# Interface requirements of a nanobody designed against a Bacillus RNA-binding protein

Target sequence: MFSCHLLSTQQGLISDDIPKVVWDTAEPESIIDIIVKLNLLPSKGEARKMIQNGGIRVNGEKMNDIHSRIAVQGETIIQVGKRKFVKLLGNNQGVN

Starting nanobody (VHH) sequence: EVQLVESGGGLVQAGGSLRLSCVASGITISKSLMAWYRQPPGNERDWVATIVRDITSYADSVKGRFTVSRDNAKNTLYLQMNSLEPEDTATYYCWDNLGDIWGQGTLVTVSS

Predicted complex (target, then binder):
């Protein structure tokens, strides 16, 4: 059941199932604004509640602070709740 | 009840164009993150394009040839496919992030 065949299929599904969104700016933006801009939650209030409940992860790390800001400079995976994922495709500027 | 219905597929010669439509009912798509996926015969489903608000994103294999767009008045998502290649042959599905819902698909066959 967890064979090499299943892992390959699951890896393909994960890679193919995650919607990707081009992110044109490298400037830091608040996590709440990003969530609302991507329409992952219906309002800033819902986004604040989700952050406070530990329901937001960025690259696997929980966002604990409603004032957190994110600089998207490469691939950034945002998870909302248990099932919603989006991959942000940032500019590869090579600048720090 | 949310429903997505794709249409516009068919047989087209290489180099040709098709426009796919995805009509949504039970949900207003103007705010939704939506995507097109495709499944070639006998293969895994692949991501093709995403739209949210005015942001559009494309898989490398279709960049410059495919355009995703949305008509909010008709509650319809489009995929304009130009310069079609035999490798574009697949069943095309639209997908809505909010409801995690898929259409039934529309078959596109590109002949050489």
């Amino acid at each position: 059941m967890f064979s090499c065949h299943l892992l390959s299929t699951q890896q393909g599904l994960i890679s193919d199932d995650i919607p990707k969104v081009v992110w044109d700016t490298a400037e830091p933006e608040s996590i709440i604004d990003i969530i609302v801009k991507l329409n992952l939650l219906p309002s800033k209030g819902e986004a604040r509640k989700m952050i406070q409940n530990g329901g937001i992860r960025v690259n696997g790390e929980k966002m604990n602070d409603i004032h957190s800001r994110i600089a998207v400079q490469g691939e950034t995976i945002i998870q909302v709740g248990k099932r919603k994922f989006v991959k942000l495709l940032g500019n590869n500027q090579g600048v720090n | 009840e949310v429903q997505l219905v794709e249409s516009g597929g068919g047989l087209v010669q290489a180099g040709g164009s098709l426009r796919l439509s995805c009509v949504a009912s039970g949900i207003t798509i103007s705010k939704s993150l939506m995507a097109w996926y495709r499944q070639p015969p006998g293969n895994e489903r692949d991501w093709v394009a995403t739209i949210v608000r005015d942001i559009t994103s494309y898989a490398d294999s279709v960049k410059g040839r495919f355009t995703v767009s949305r008509d909010n008045a008709k509650n319809t998502l489009y995929l304009q496919m130009n310069s079609l290649e035999p490798e574009d042959t697949a069943t095309y599905y639209c997908w809505d992030n909010l409801g995690d819902i898929w259409g039934q698909g529309t078959l596109v066959t590109v002949s050489s």

The target is an RNA-binding protein from Bacillus sp. V3-13, or possibly one domain of it. Residues are numbered sequentially along each chain, without an antibody numbering scheme. All structures and binding effects here are model predictions, and experiments might show otherwise.

The site includes a target loop, Asp16 to Pro19, that leads into the strand Lys20 to Val22. Alongside lie Lys37 and Leu38 at the end of a helix, the following loop from Asn39, and a strand bearing Lys84 and Val86. In the starting binder, CDR2 meets the first strand and the helix, while CDR1 reaches target Pro19 and Asn39. Binder Trp95 of CDR3 also rests on Pro19, and framework residues Tyr37 and Trp47 meet target Asp17 and Lys20, respectively. Each variant is made from, and compared with, the best design so far, called the working design.

1. After Leu33→Tyr in CDR1, the binder is predicted to show a large loss in affinity. Leucine rests against target Pro19, whereas the variant cannot be placed reliably. The tyrosine hydroxyl may be hard to accommodate on this nonpolar patch.

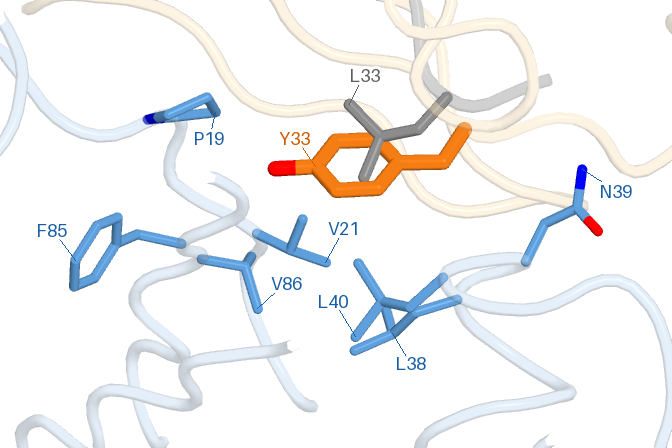
Leu33→Tyr, with the old side chain gray, the new one orange and target residues, including Pro19, Leu40 and Val86, blue. The close-ups each come from a single predicted structure, whose polar contacts are dashed; the text follows the consensus of the predictions, so the two can differ.

2. The Val52→Glu variant, altered in CDR2, is modelled to bind far less tightly. Valine lies against target Val21 and Leu38, and glutamate yields no dependable pose. Burying a longer, charged side chain between these hydrophobic residues is probably costly.

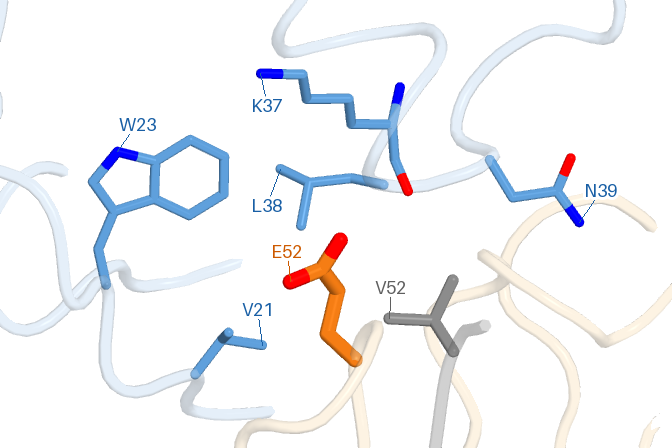
Val52→Glu beside target Val21, Lys37 and Leu38.

3. Where Val52→Tyr is made, predicted affinity falls steeply. No trustworthy arrangement replaces the valine's packing on target Val21 and Leu38. Since an uncharged ring fares as poorly as glutamate, space here may be limited.

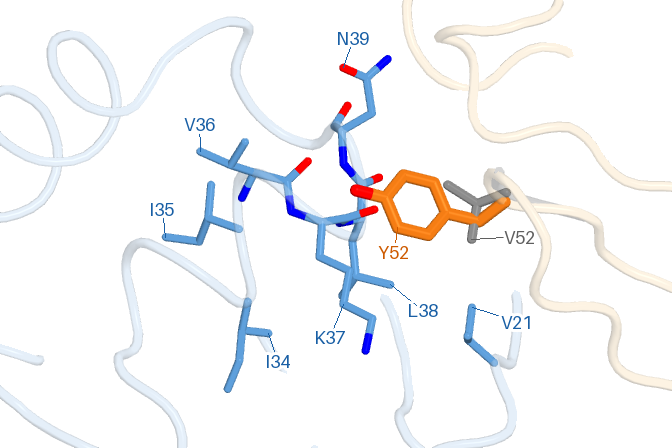
Val52→Tyr laid onto the earlier design's pose, near target Val21, Lys37 and Leu38.

4. With Ile55→Glu in CDR2, the binder is expected to grip the target less well. Isoleucine grazes target Val21 and Val22, while glutamate keeps no lasting contact, and binder Glu44 now sits near target Asp16. Lost nonpolar contact and repulsion between like charges could both contribute.

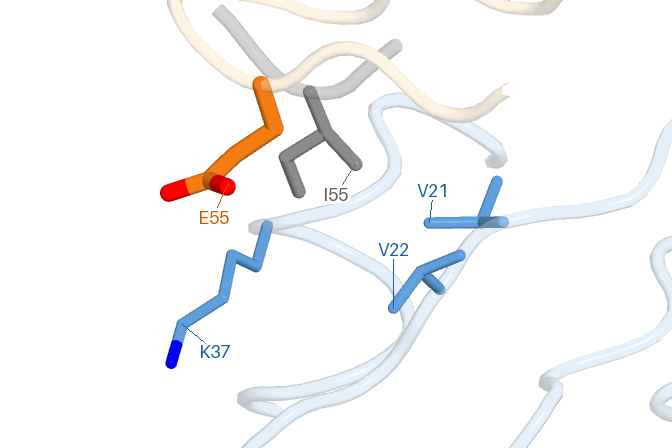
Ile55→Glu with target Val21, Val22 and Lys37.

5. After Ser57→Glu in CDR2, the binder shows a large computed loss in affinity. Serine fits against target Val21 and Val22 and hydrogen-bonds to the Val22 backbone; the variant's placement is uncertain. A long carboxylate side chain seems ill suited to so close an approach to the strand.

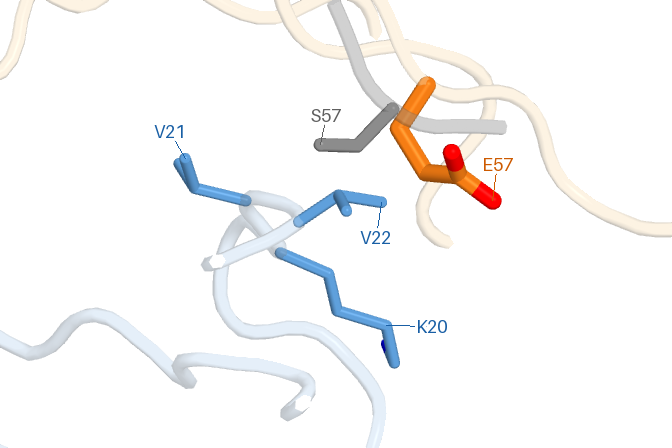
Ser57→Glu beside target Lys20, Val21 and Val22.

6. The complex with the CDR2 variant Thr50→Ile is predicted to be much weaker. Threonine hydrogen-bonds to the backbone of target Lys20, and isoleucine gives no convincing pose. Isoleucine keeps the branched shape but lacks the hydroxyl, suggesting that this bond matters.

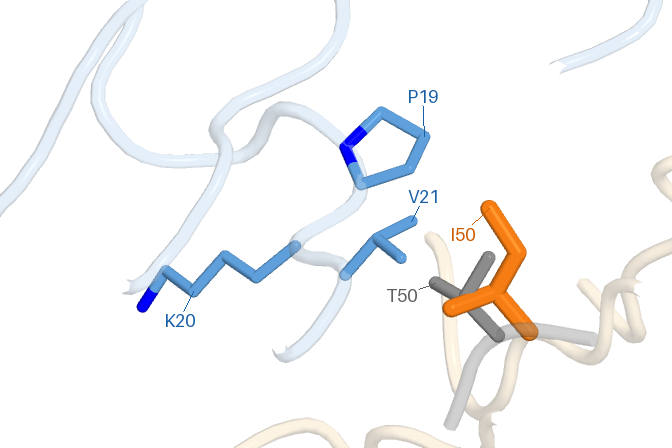
Thr50→Ile with target Pro19, Lys20 and Val21.

7. Where Thr50→Trp is made, modelled affinity drops sharply. The threonine that bonds to target Lys20 is gone, and the binder finds no reliable position. An indole is probably too bulky to take its place against the backbone.

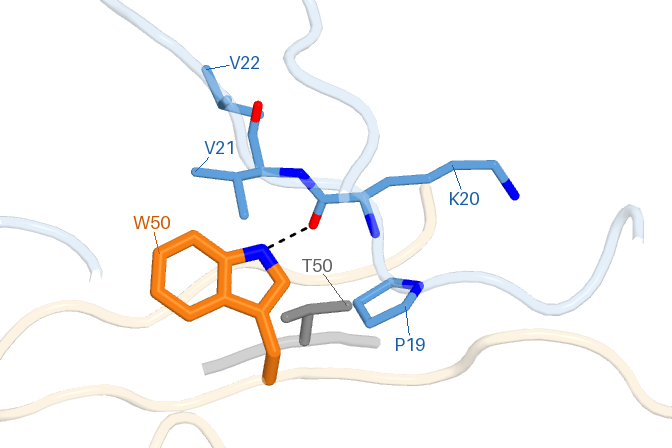
Thr50→Trp alongside target Pro19 to Val22.

8. With Ser32→Leu in CDR1, Thr50→Ala and Ser57→Asp, the predicted grip is far worse. Binder Ser32 only brushes target Asn39, but Thr50 and Ser57 bond to the target backbone at Lys20 and Val22. Removing their hydroxyls is a plausible cause, although the variant has no dependable pose and the substitutions cannot be separated.

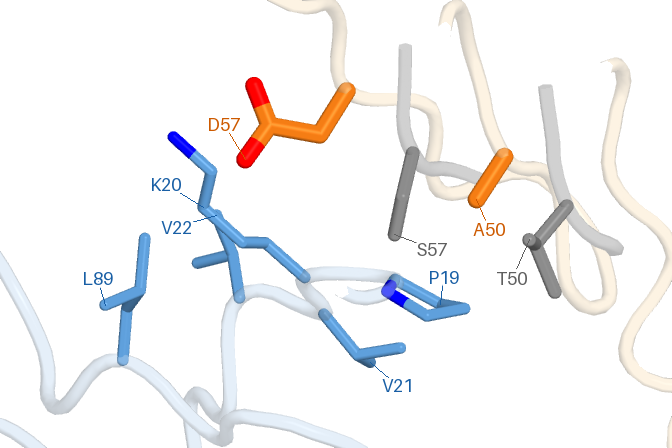
Ser57→Asp and Thr50→Ala near target Lys20, Val21 and Val22.

9. After Val52→Thr, the binder is predicted to gain affinity, and this variant becomes the working design. Threonine gives up target Val21 but stays against Leu38 and adds a hydrogen bond to the Lys37 backbone. Binder Ser30 and Leu33 also gain backbone hydrogen bonds to target Asn39. A hydroxyl on a valine-sized side chain appears to suit the helix end, where backbone groups often lack partners.

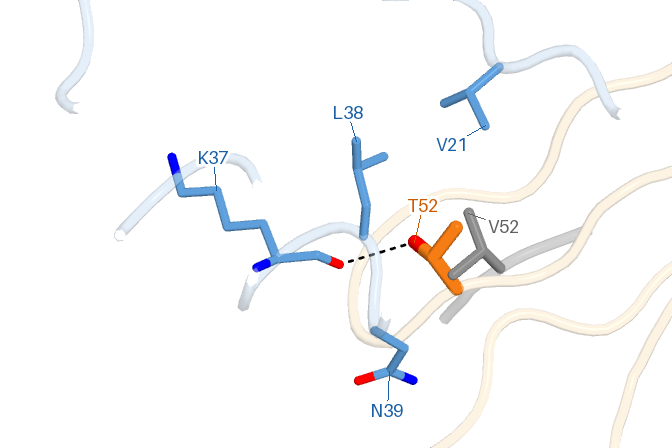
Val52→Thr with target Val21, Lys37, Leu38 and Asn39.

10. The Gly99→Asn variant, altered in CDR3, is modelled to bind about as tightly as the working design and is not retained. Neither residue holds a contact with the target. The pose shifts and binder Asn97 loses its backbone hydrogen bond to target Lys84, apparently at little cost.

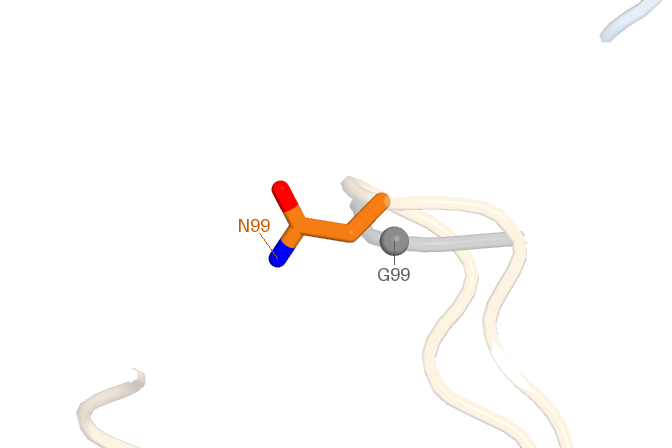
Gly99→Asn, with no target residue near enough to be drawn.

11. Where Ser32→His is made, predicted affinity is essentially preserved, and the working design stands. Both residues merely skim target Asn39, which may explain the tolerance. The bond from binder Asn97 to target Lys84 again disappears without evident penalty.

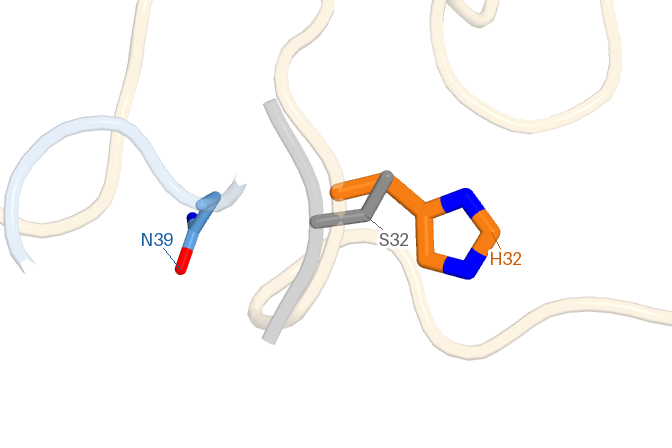
Ser32→His beside target Asn39.

12. With Thr50→Tyr, the binder is expected to hold the target far more weakly. Threonine here both bonds to the target Lys20 backbone and touches Val21, while the variant cannot be positioned with confidence. Tyrosine has a hydroxyl, but presumably carries it too far out to serve the same purpose.

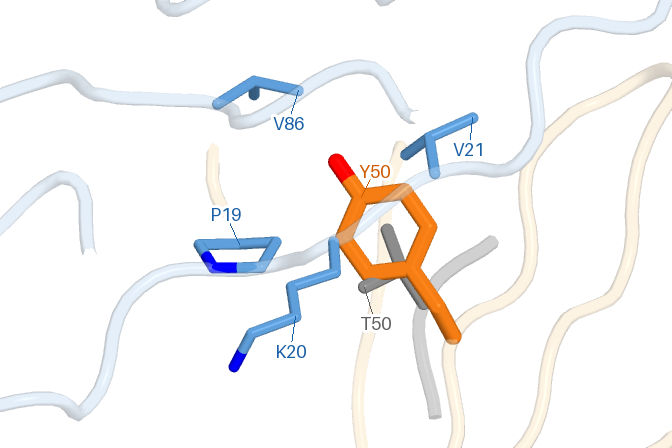
Thr50→Tyr with target Pro19, Lys20, Val21 and Val86.

13. After Asn97→Ala in CDR3, the binder shows a computed gain in affinity, and the substitution is carried forward. Hydrogen bonds to target Leu40 and Lys84 give way to packing on Pro19. The pose shifts, bringing binder Arg53 against target Val36, Leu98 against target Lys84, and Asp54 into a backbone bond with target Lys37. Binder Leu33 loses target Asn39, and Tyr37 its bond to target Asp17. Nonpolar contact with the proline seems favorable, though the repositioning may also contribute.

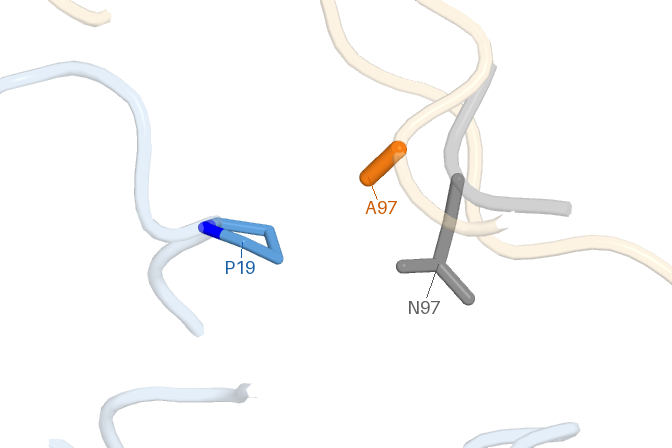
Asn97→Ala beside target Pro19, with the old binder laid onto the new pose.

14. The variant combining Asp54→Trp and Tyr58→Met in CDR2 with Leu98→Met in CDR3 is predicted to bind less tightly. Trp54 still touches target Lys37, but binder positions 53 and 54 lose their backbone bonds to it. Met58, like tyrosine, only grazes target Val22, and Met98 adds target Leu40 to its contact with Lys84. New packing, here and elsewhere, may not repay the lost bonds, but no single substitution can be blamed.

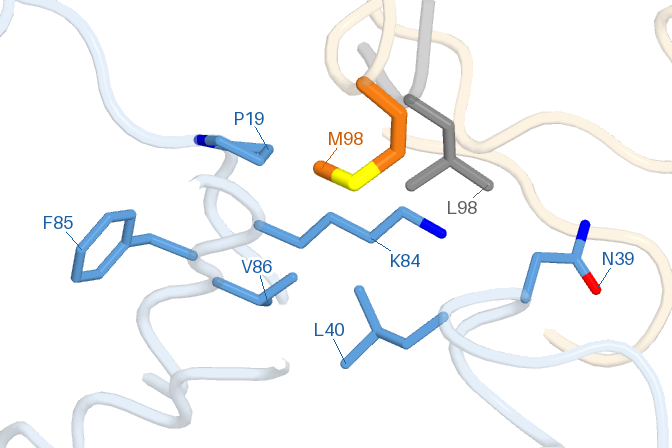
Leu98→Met near target Pro19, Leu40 and Lys84.

15. Where Ser32→His, Leu33→Phe and Ala97→Phe are made together, predicted affinity climbs, and all three enter the working design. Phe33 keeps target Pro19 and Val86 and extends to Val21, Leu38, Asn39 and Leu40. Phe97 keeps target Pro19 and adds Leu40 and Lys84, while His32 loses the serine's backbone bond to target Asn39. In the shifted pose, binder Tyr37 regains its bond to target Asp17. The rings plausibly cover the hydrophobic patch more fully, although their effects are not isolated. The contrast with Leu33→Tyr could reflect the hydroxyl or the changed surroundings.

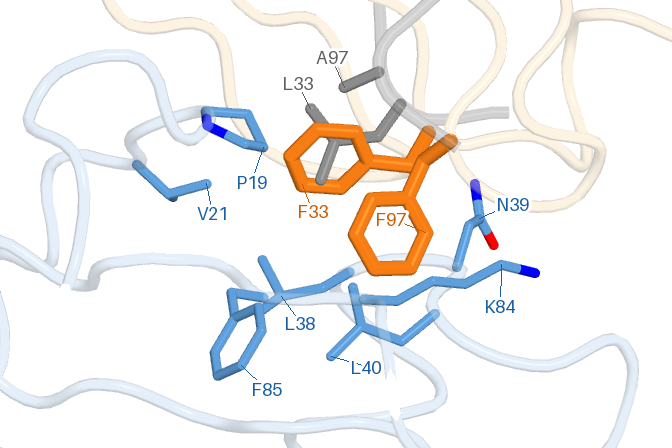
Leu33→Phe and Ala97→Phe among target Pro19, Val21, Leu40 and Lys84.

16. With Arg53→Gly in CDR2, the modelled grip improves, and glycine is kept. Arginine lies against target Lys37, whereas glycine scarcely reaches Asn39. Binder Thr52 gains hydrogen bonds to target Asn39 and the Leu38 backbone, and Leu98 reaches target Leu41, although binder Phe33, Ile55 and Ser57 shed some packing. Glycine may let the loop settle around Thr52, and it also removes a positive charge beside a lysine.

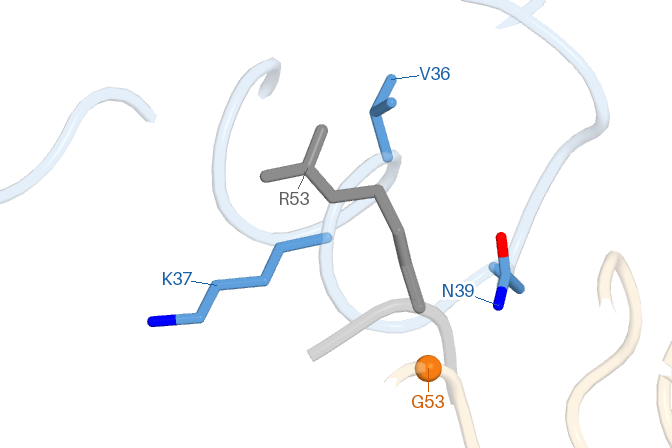
Arg53→Gly with target Val36, Lys37 and Asn39.

17. After Thr52→Tyr, the binder is predicted to suffer a large loss in affinity. Tyrosine contacts target Val21 and Leu38 and bonds to the Val22 backbone, but the threonine's bonds to Leu38 and Asn39 vanish and the pose shifts. As with Val52→Tyr, the ring is probably too large, and new contacts elsewhere do not compensate.

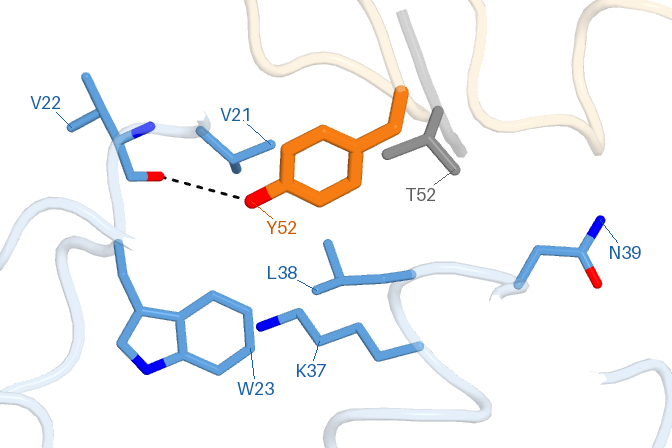
Thr52→Tyr near target Val21, Val22, Leu38 and Asn39.

18. The complex with the Phe97→His variant is computed to be weaker. Histidine retains target Leu40 and Lys84 but loses Pro19. Together with the result of Asn97→Ala, this suggests that the position favors a nonpolar group against the proline.

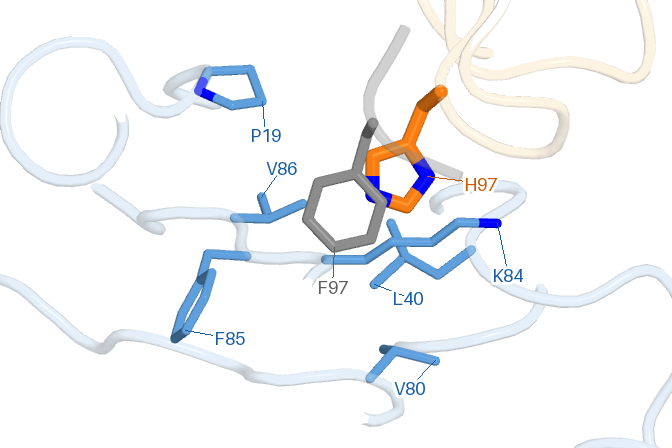
Phe97→His with target Pro19, Leu40 and Lys84.

19. Where Thr50→Gln is made, predicted affinity declines. Glutamine leans on target Val21 instead of bonding to the Lys20 backbone. Binder Ser57 takes up a bond to that backbone, but both it and Ile55 lose target Val21. Polarity alone appears insufficient without threonine's short reach.

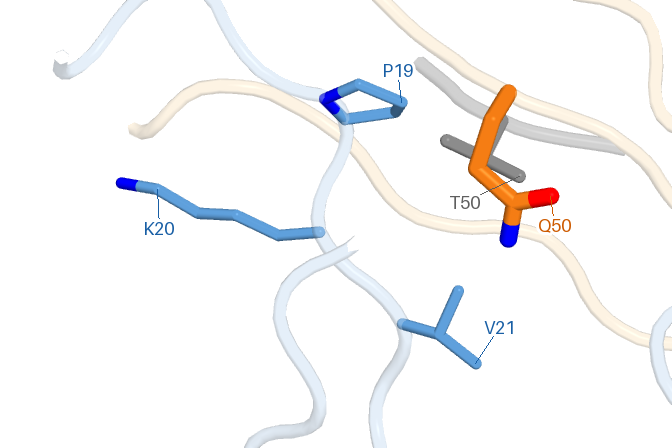
Thr50→Gln beside target Pro19, Lys20 and Val21.

The best design overall is variant 16: EVQLVESGGGLVQAGGSLRLSCVASGITISKHFMAWYRQPPGNERDWVATITGDITSYADSVKGRFTVSRDNAKNTLYLQMNSLEPEDTATYYCWDFLGDIWGQGTLVTVSS

It differs from the start by Ser32→His, Leu33→Phe, Val52→Thr, Arg53→Gly and Asn97→Phe. It is predicted to bind far more tightly than the starting design, and its interface is modelled with confidence.

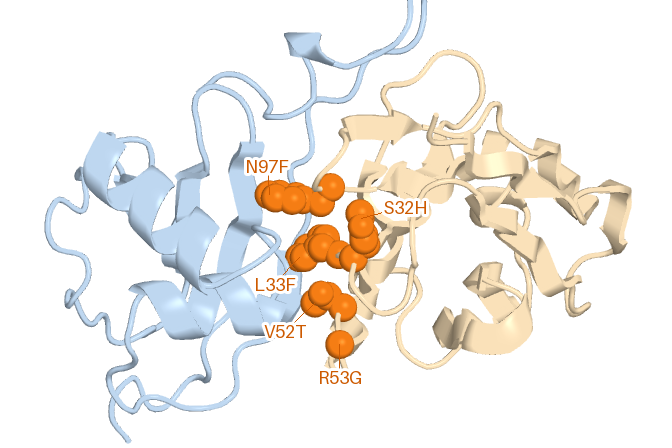
The final complex, with the target pale blue, the binder pale orange and side chains that differ from the start as orange spheres.

The predictions favor a binder that covers the hydrophobic surface around target Pro19 and Leu40. Binder Phe33 and Phe97 do this, joined on the proline by Trp47 and Trp95, while Leu98 rests on target Leu41 and Pro42. Binder Tyr37 and Trp47 hydrogen-bond to target Asp17, although the nearby binder Asp46 leaves an untested pairing of like charges. In CDR2, the predictions favor small hydroxyl residues that reach the target backbone: Thr50 at target Lys20, Ser57 at target Val22, and Thr52 at target Leu38, with a further bond to Asn39. Glycine is preferred to arginine at binder position 53, and nonpolar Ile55 suits target Val21.

The predictions disfavor glutamate at binder positions 52, 55 and 57, aromatic bulk at 50 and 52, and the more polar rings tyrosine at 33 and histidine at 97. Binder Thr50 is best left in place, since every variant that replaces it has lower predicted affinity.